Client: A tryptophan on one of the helices stands out at this site. The target is a putative pre-16S rRNA nuclease from Abyssibacter: MPDTPDSPARSPAEHLQDRPAGVYLAFDYGSLRIGVAVGDTVSRQPKPIATIDNQTKQRWSQIAELLAAWQPVGLVVGVPLTLDDQRQPMTEAAERFCRRLKGRYHLPVYPAEERMTSLEADLTPVAGQSRDAVAAAHILSDWLGRD

The starting design is a 72-residue minibinder: QSSSSEELREVKAELERMQQRIEKKMEKLARLAGKDPDRAQKLARMLIYLIEMYHEIYRKFERLESSSSSSQ

How does it sit?

Consultant: Two binder helices lie across the target's W70, the nearby strands and the loop bearing V42. All structures and binding effects here are computed predictions, with no laboratory measurement behind them.

Client: The binder's L50 rests on target W70. Is the L50M variant a stronger binder?

Consultant: Yes, it is predicted to be stronger. Methionine keeps W70 and adds target A69, probably because its flexible chain reaches farther, although the binder's K25 loses a backbone hydrogen bond to A69. L50M is carried forward, and each variant builds on the best design so far.

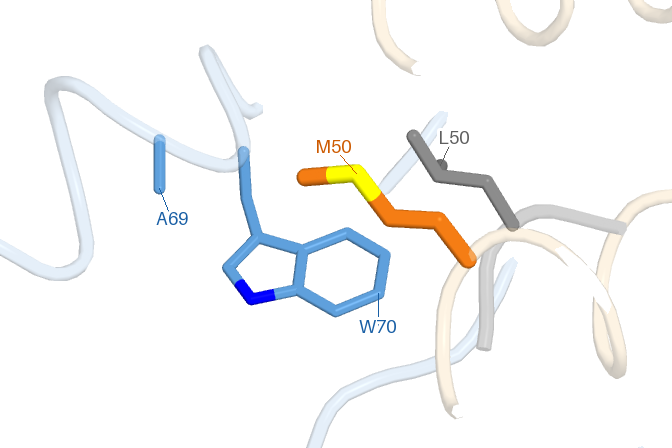
L50M beside target A69 and W70, with the old side chain in gray, the new in orange and target residues in blue. The close-ups each come from a single predicted structure, whose polar contacts are dashed; the text follows the consensus of the predictions, so the two can differ.

Client: The binder's E62 has no steady target contact. What does E62A do to predicted binding?

Consultant: Nothing. Alanine makes no lasting contact either, so E62 stays.

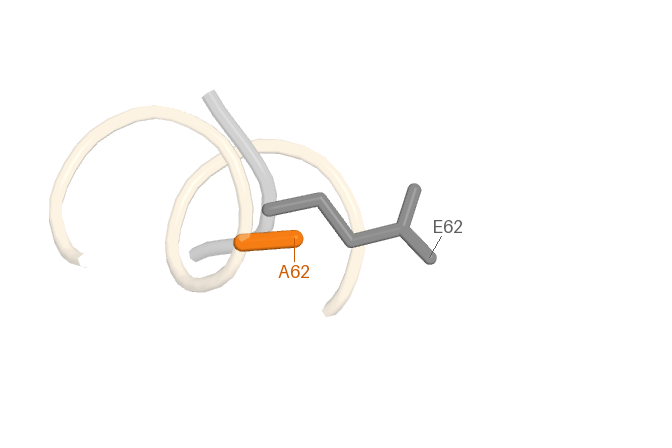
E62A, with no target residue near enough to draw.

Client: The binder's E14 touches target G22 and V42, near the like-charged D40. True or false: E14K would favor binding.

Consultant: False; it is predicted to disfavor binding greatly, and no reliable pose emerges. A positive charge near D40 looks attractive, so the contacts don't explain this. E14 stays.

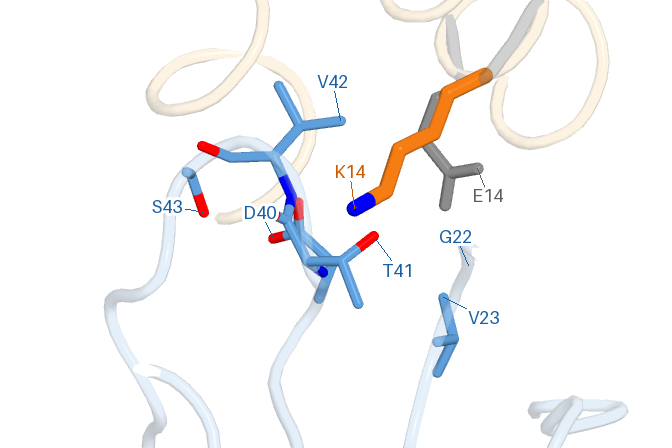
E14K laid onto the earlier pose, near target G22, D40 and V42.

Client: The binder's R21 touches target V23 and hydrogen-bonds to the W70 backbone, while its K25 rests on A69. How's binding affected by R21Y+K25L?

Consultant: Very negatively, in the prediction, with no trustworthy placement. Tyrosine may fit poorly, or leucine may not suit this edge, but the pair can't separate them. Both are dropped.

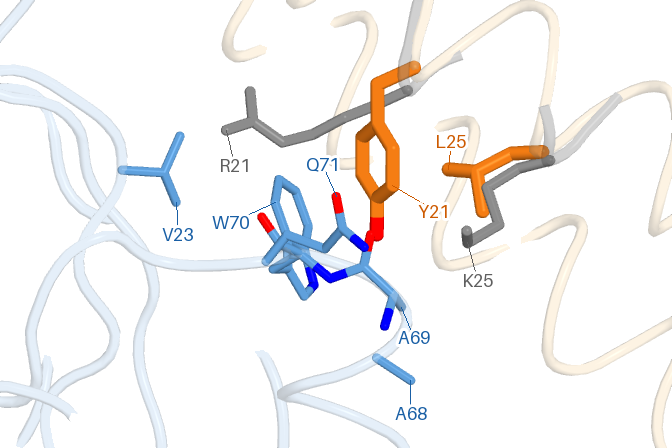
R21Y+K25L laid onto the earlier pose, near target V23, A69 and W70.

Client: The binder's E56 touches target Q45 and forms a salt bridge with K47. Does E56D bring about stronger binding?

Consultant: Yes, stronger binding is predicted. Aspartate keeps the bridge while giving up Q45. Its shorter chain may hold the charge in place with less flexibility to lose. E56D is kept.

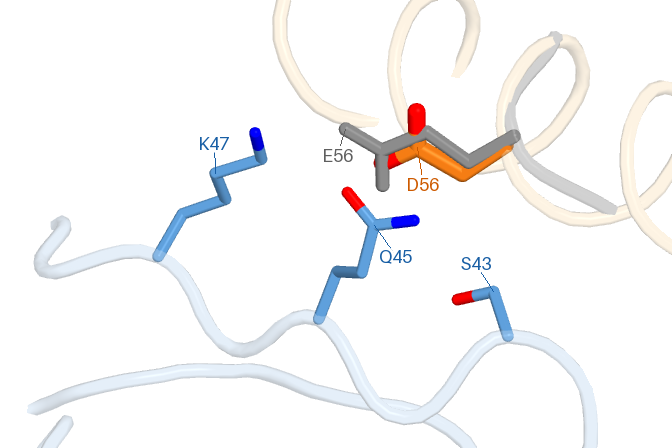
E56D with target S43, Q45 and K47.

Client: The binder's R21 bonds to the target's W70 backbone, and its D56 pairs with K47. Say what R21Y+D56E does to the interaction.

Consultant: It loosens the modelled interaction severely, leaving no dependable pose, so neither is kept. Glutamate at 56 allows a pose in earlier designs, which makes tyrosine at 21 the likelier cause.

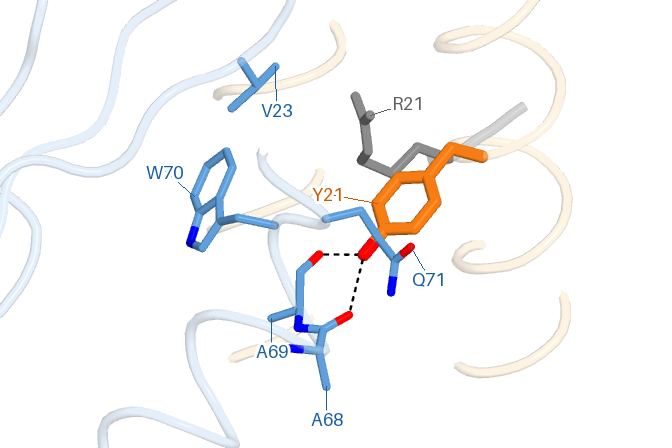
R21Y near target V23, W70 and Q71.

Client: The binder's S4 has no steady contact, and its K25 leans on target A69. Is S4L+K25Q a stronger binder?

Consultant: Yes, stronger by prediction, and both carry forward. L4 stays clear of the target, Q25 only grazes A69, and the binder's R21 regains target V23. These small changes don't show which mutation helps.

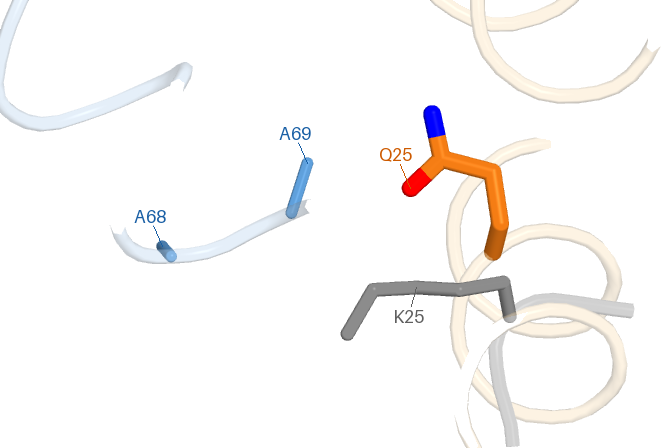
K25Q beside target A68 and A69.

Client: The binder's V11 sits against target V42, and its R45 has no regular partner. What is the predicted consequence of V11W+R45M?

Consultant: Decline. It is a large one, though W11 still touches V42, M45 makes no steady contact, and the binder's K60 gains target S43. Tryptophan may be too bulky there, but the contacts give no clear cause. Both are discarded.

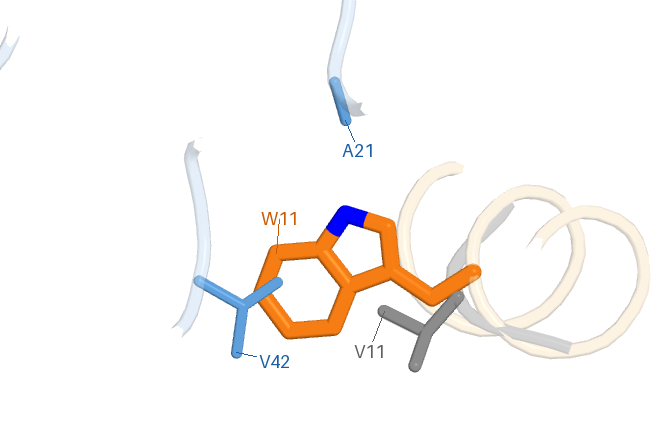
V11W near target A21 and V42, with the old binder laid onto the new pose.

Client: The binder's R39 forms a salt bridge with target E65, and its M53 nestles against V38, G39, D40 and W70. True or false: R39K+M53G would favor binding.

Consultant: False; predicted binding suffers badly and the pose shifts. K39 loses the bridge, and G53 merely brushes target K47. Glycine probably leaves a cavity and weakens the helix, though either loss could matter. Neither is kept.

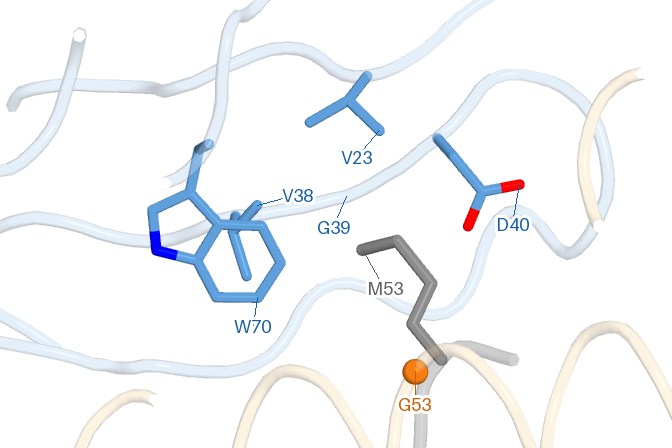
M53G with target V38, G39, D40 and W70.

Client: The binder's I57 contacts target D40 and V42. How's binding affected by I57L?

Consultant: It isn't, really, in the prediction. Leucine keeps V42 and trades D40 for S43, while gains and losses elsewhere seem to cancel. I57 stays.

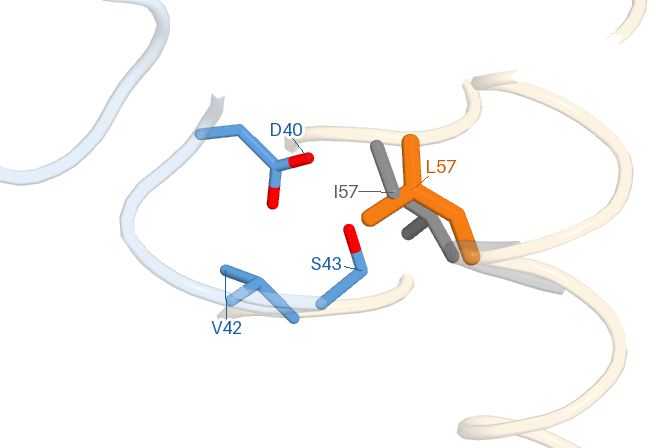
I57L with target D40, V42 and S43.

Client: The binder's K42 has no steady contact here. Does K42R bring about stronger binding?

Consultant: No; predicted binding matches the best design so far. Arginine forms a salt bridge with target E65, which the binder's L43 now touches too. An exposed ion pair may gain little over contact with water. K42 stays.

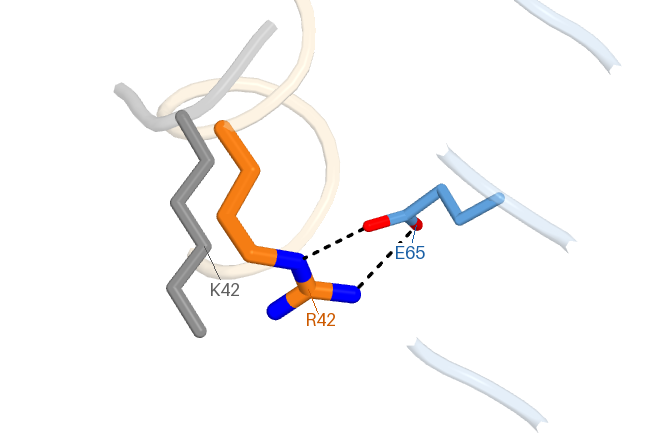
K42R with target E65.

Client: The binder's R21 touches target V23 and W70 and bonds to the backbone at W70 and Q71. Its I51 has no steady contact. Say what R21L+I51Y does to the interaction.

Consultant: It tightens the predicted interaction, and both are kept. L21 lies against W70 and Q71, Y51 finds no target partner, and the binder's Q25 now hydrogen-bonds to the A69 backbone. Compact nonpolar packing may outweigh arginine's lost bonds, but Y51 could contribute indirectly.

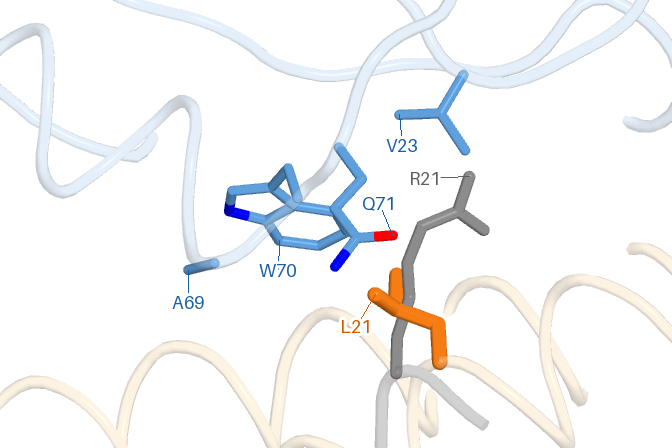
R21L with target V23, A69, W70 and Q71.

Client: The binder's Y49 lies against target K47, I49 and W70, with hydrogen bonds to Q129 and the P48 backbone. Is Y49F a stronger binder?

Consultant: No, it is expected to bind about as well. Phenylalanine keeps the packing without the hydrogen bonds, suggesting that the ring matters more than the hydroxyl. Y49 stays.

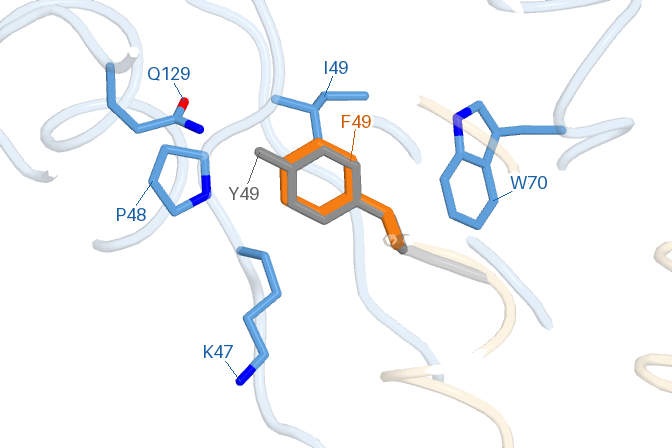
Y49F with target K47, P48, I49, W70 and Q129.

Client: The binder's D56 now touches target Q45 as well as pairing with K47. A verdict on the predicted consequence of D56Y?

Consultant: Decline. The drop is steep. Tyrosine touches target S43 and Q45 but loses the salt bridge, and several contacts elsewhere disappear. This spot apparently suits a small acid facing the lysine, so D56 stays.

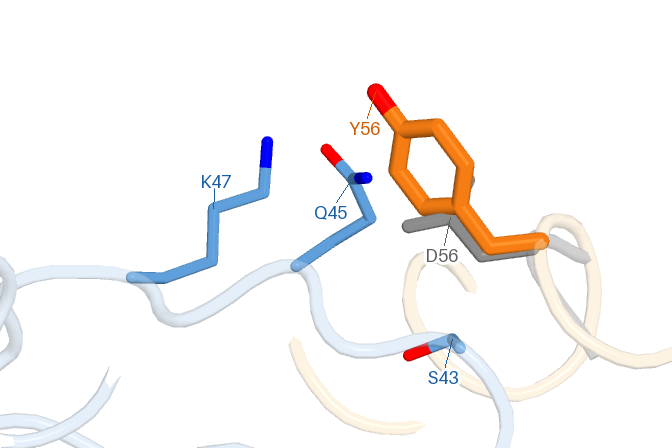
D56Y with target S43, Q45 and K47.

Client: In the best design so far, the binder's K42 now bridges to target E65, and its M53 fills the space by V38, G39, D40 and W70. True or false: K42M+M53K would favor binding.

Consultant: False; it is predicted to disfavor binding sharply, with no credible pose. Burying lysine's charge at 53 is plausibly costly, even near D40, but the E65 bridge is removed too. Both are dropped.

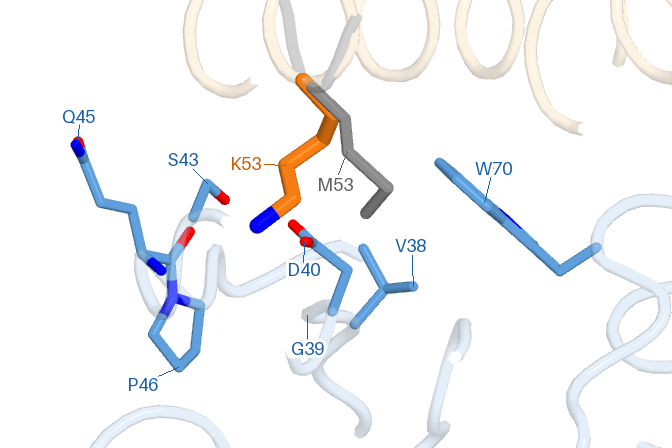
M53K laid onto the earlier pose, near target V38, G39, D40 and W70.

Client: The binder's L21 lies against target W70 and Q71, and its R39 pairs with E65. How's binding affected by L21F+R39Q?

Consultant: Negatively, by prediction. F21 keeps both neighbors, Q39 replaces the salt bridge with a hydrogen bond, and the binder's Q25 loses target A69. Either the bulkier ring or the missing charge could be responsible. Neither is kept.

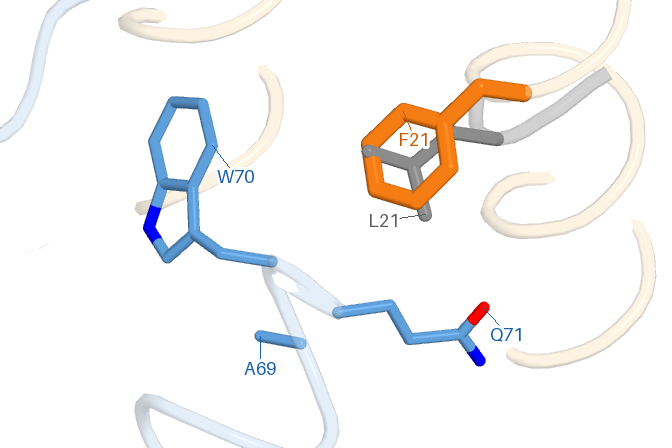
L21F with target A69, W70 and Q71.

Client: The binder's M46 touches target I49 and W70. Does M46I bring about stronger binding?

Consultant: No; computed binding is about level. Isoleucine keeps W70 and swaps I49 for A69, so either nonpolar shape seems to serve. M46 stays.

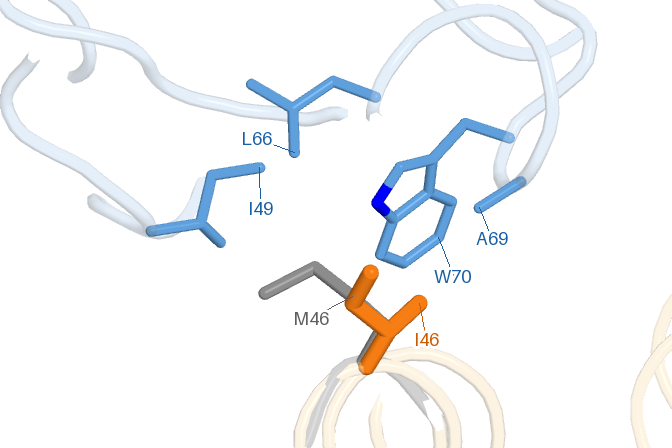
M46I with target I49, L66, A69 and W70.

Client: The binder's Q25 touches target A69 and bonds to its backbone, and its M50 covers A69 and W70. Say what Q25L+M50I does to the interaction.

Consultant: It loosens the predicted interaction drastically, and no convincing pose remains. Leucine can't make that hydrogen bond, and branched isoleucine may lack methionine's reach. The blame can't be divided, and both are dropped.

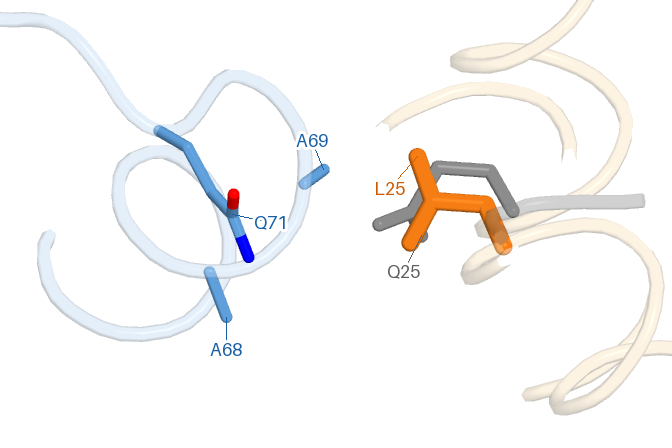
Q25L near target A68, A69 and Q71.

Client: The binder's R17 just brushes target A21 and G22, and its K24 grazes Q71. Is R17Y+K24Y a stronger binder?

Consultant: No, it's predicted to be weaker. Y17 gains a hydrogen bond to the Q71 backbone, Y24 still hardly reaches Q71, and the binder's E14 loses target G22. The contacts don't clearly explain the decline. Neither is kept.

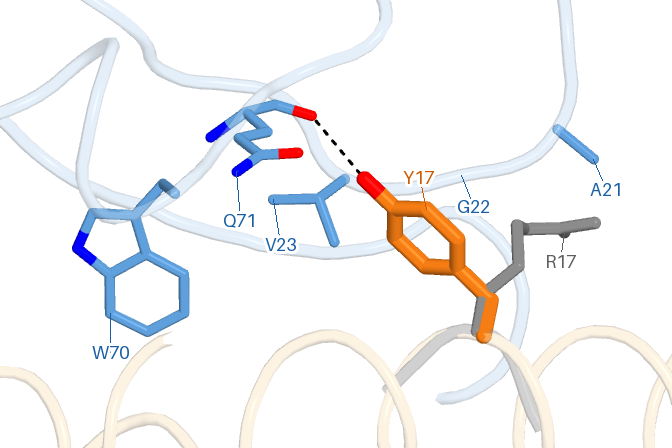
R17Y with target A21, G22, V23, W70 and Q71.

Client: Which design comes out best overall?

Consultant: The one carrying S4L+R21L+K25Q+L50M+I51Y+E56D. It is predicted to bind far better than the start, with a confidently modelled interface. Its sequence is: QSSLSEELREVKAELERMQQLIEKQMEKLARLAGKDPDRAQKLARMLIYMYEMYHDIYRKFERLESSSSSSQ

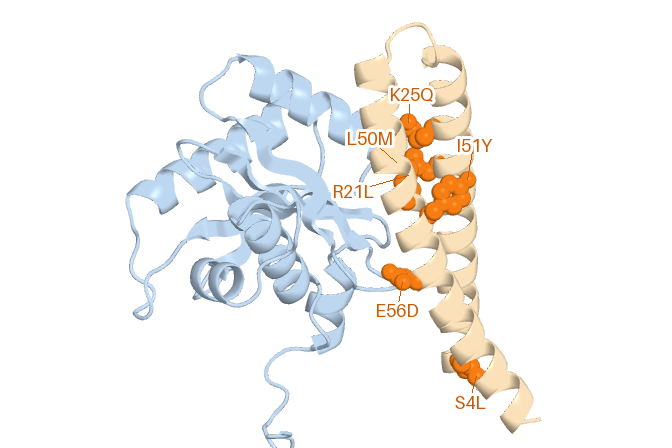
The final complex, with the target pale blue, the binder pale orange and side chains that differ from the start as orange spheres.

Client: So what does this target want from a binder?

Consultant: The predictions favor nonpolar packing around target W70, supplied by the binder's L21, M46, M50 and M53 and an aromatic ring at 49. Methionine beats leucine at 50, while isoleucine serves equally at 46. The binder's V11, E14, I57 and K60 surround target V42, with leucine also acceptable at 57.

Around that core, they favor acids at binder 52 and 56 facing target K47, with aspartate preferred at 56. The favored design also has R39 and K42 facing target E65, and a polar Q25 bonding to the A69 backbone.

They disfavor lysine at binder 14 and tyrosine at 56. With less certainty, since these come only in pairs, avoid large rings at 11, 17, 21 and 24, leucine at 25, isoleucine at 50, glycine or lysine at 53, and replacing R39. An extra hydrogen bond or salt bridge doesn't by itself guarantee better predicted binding.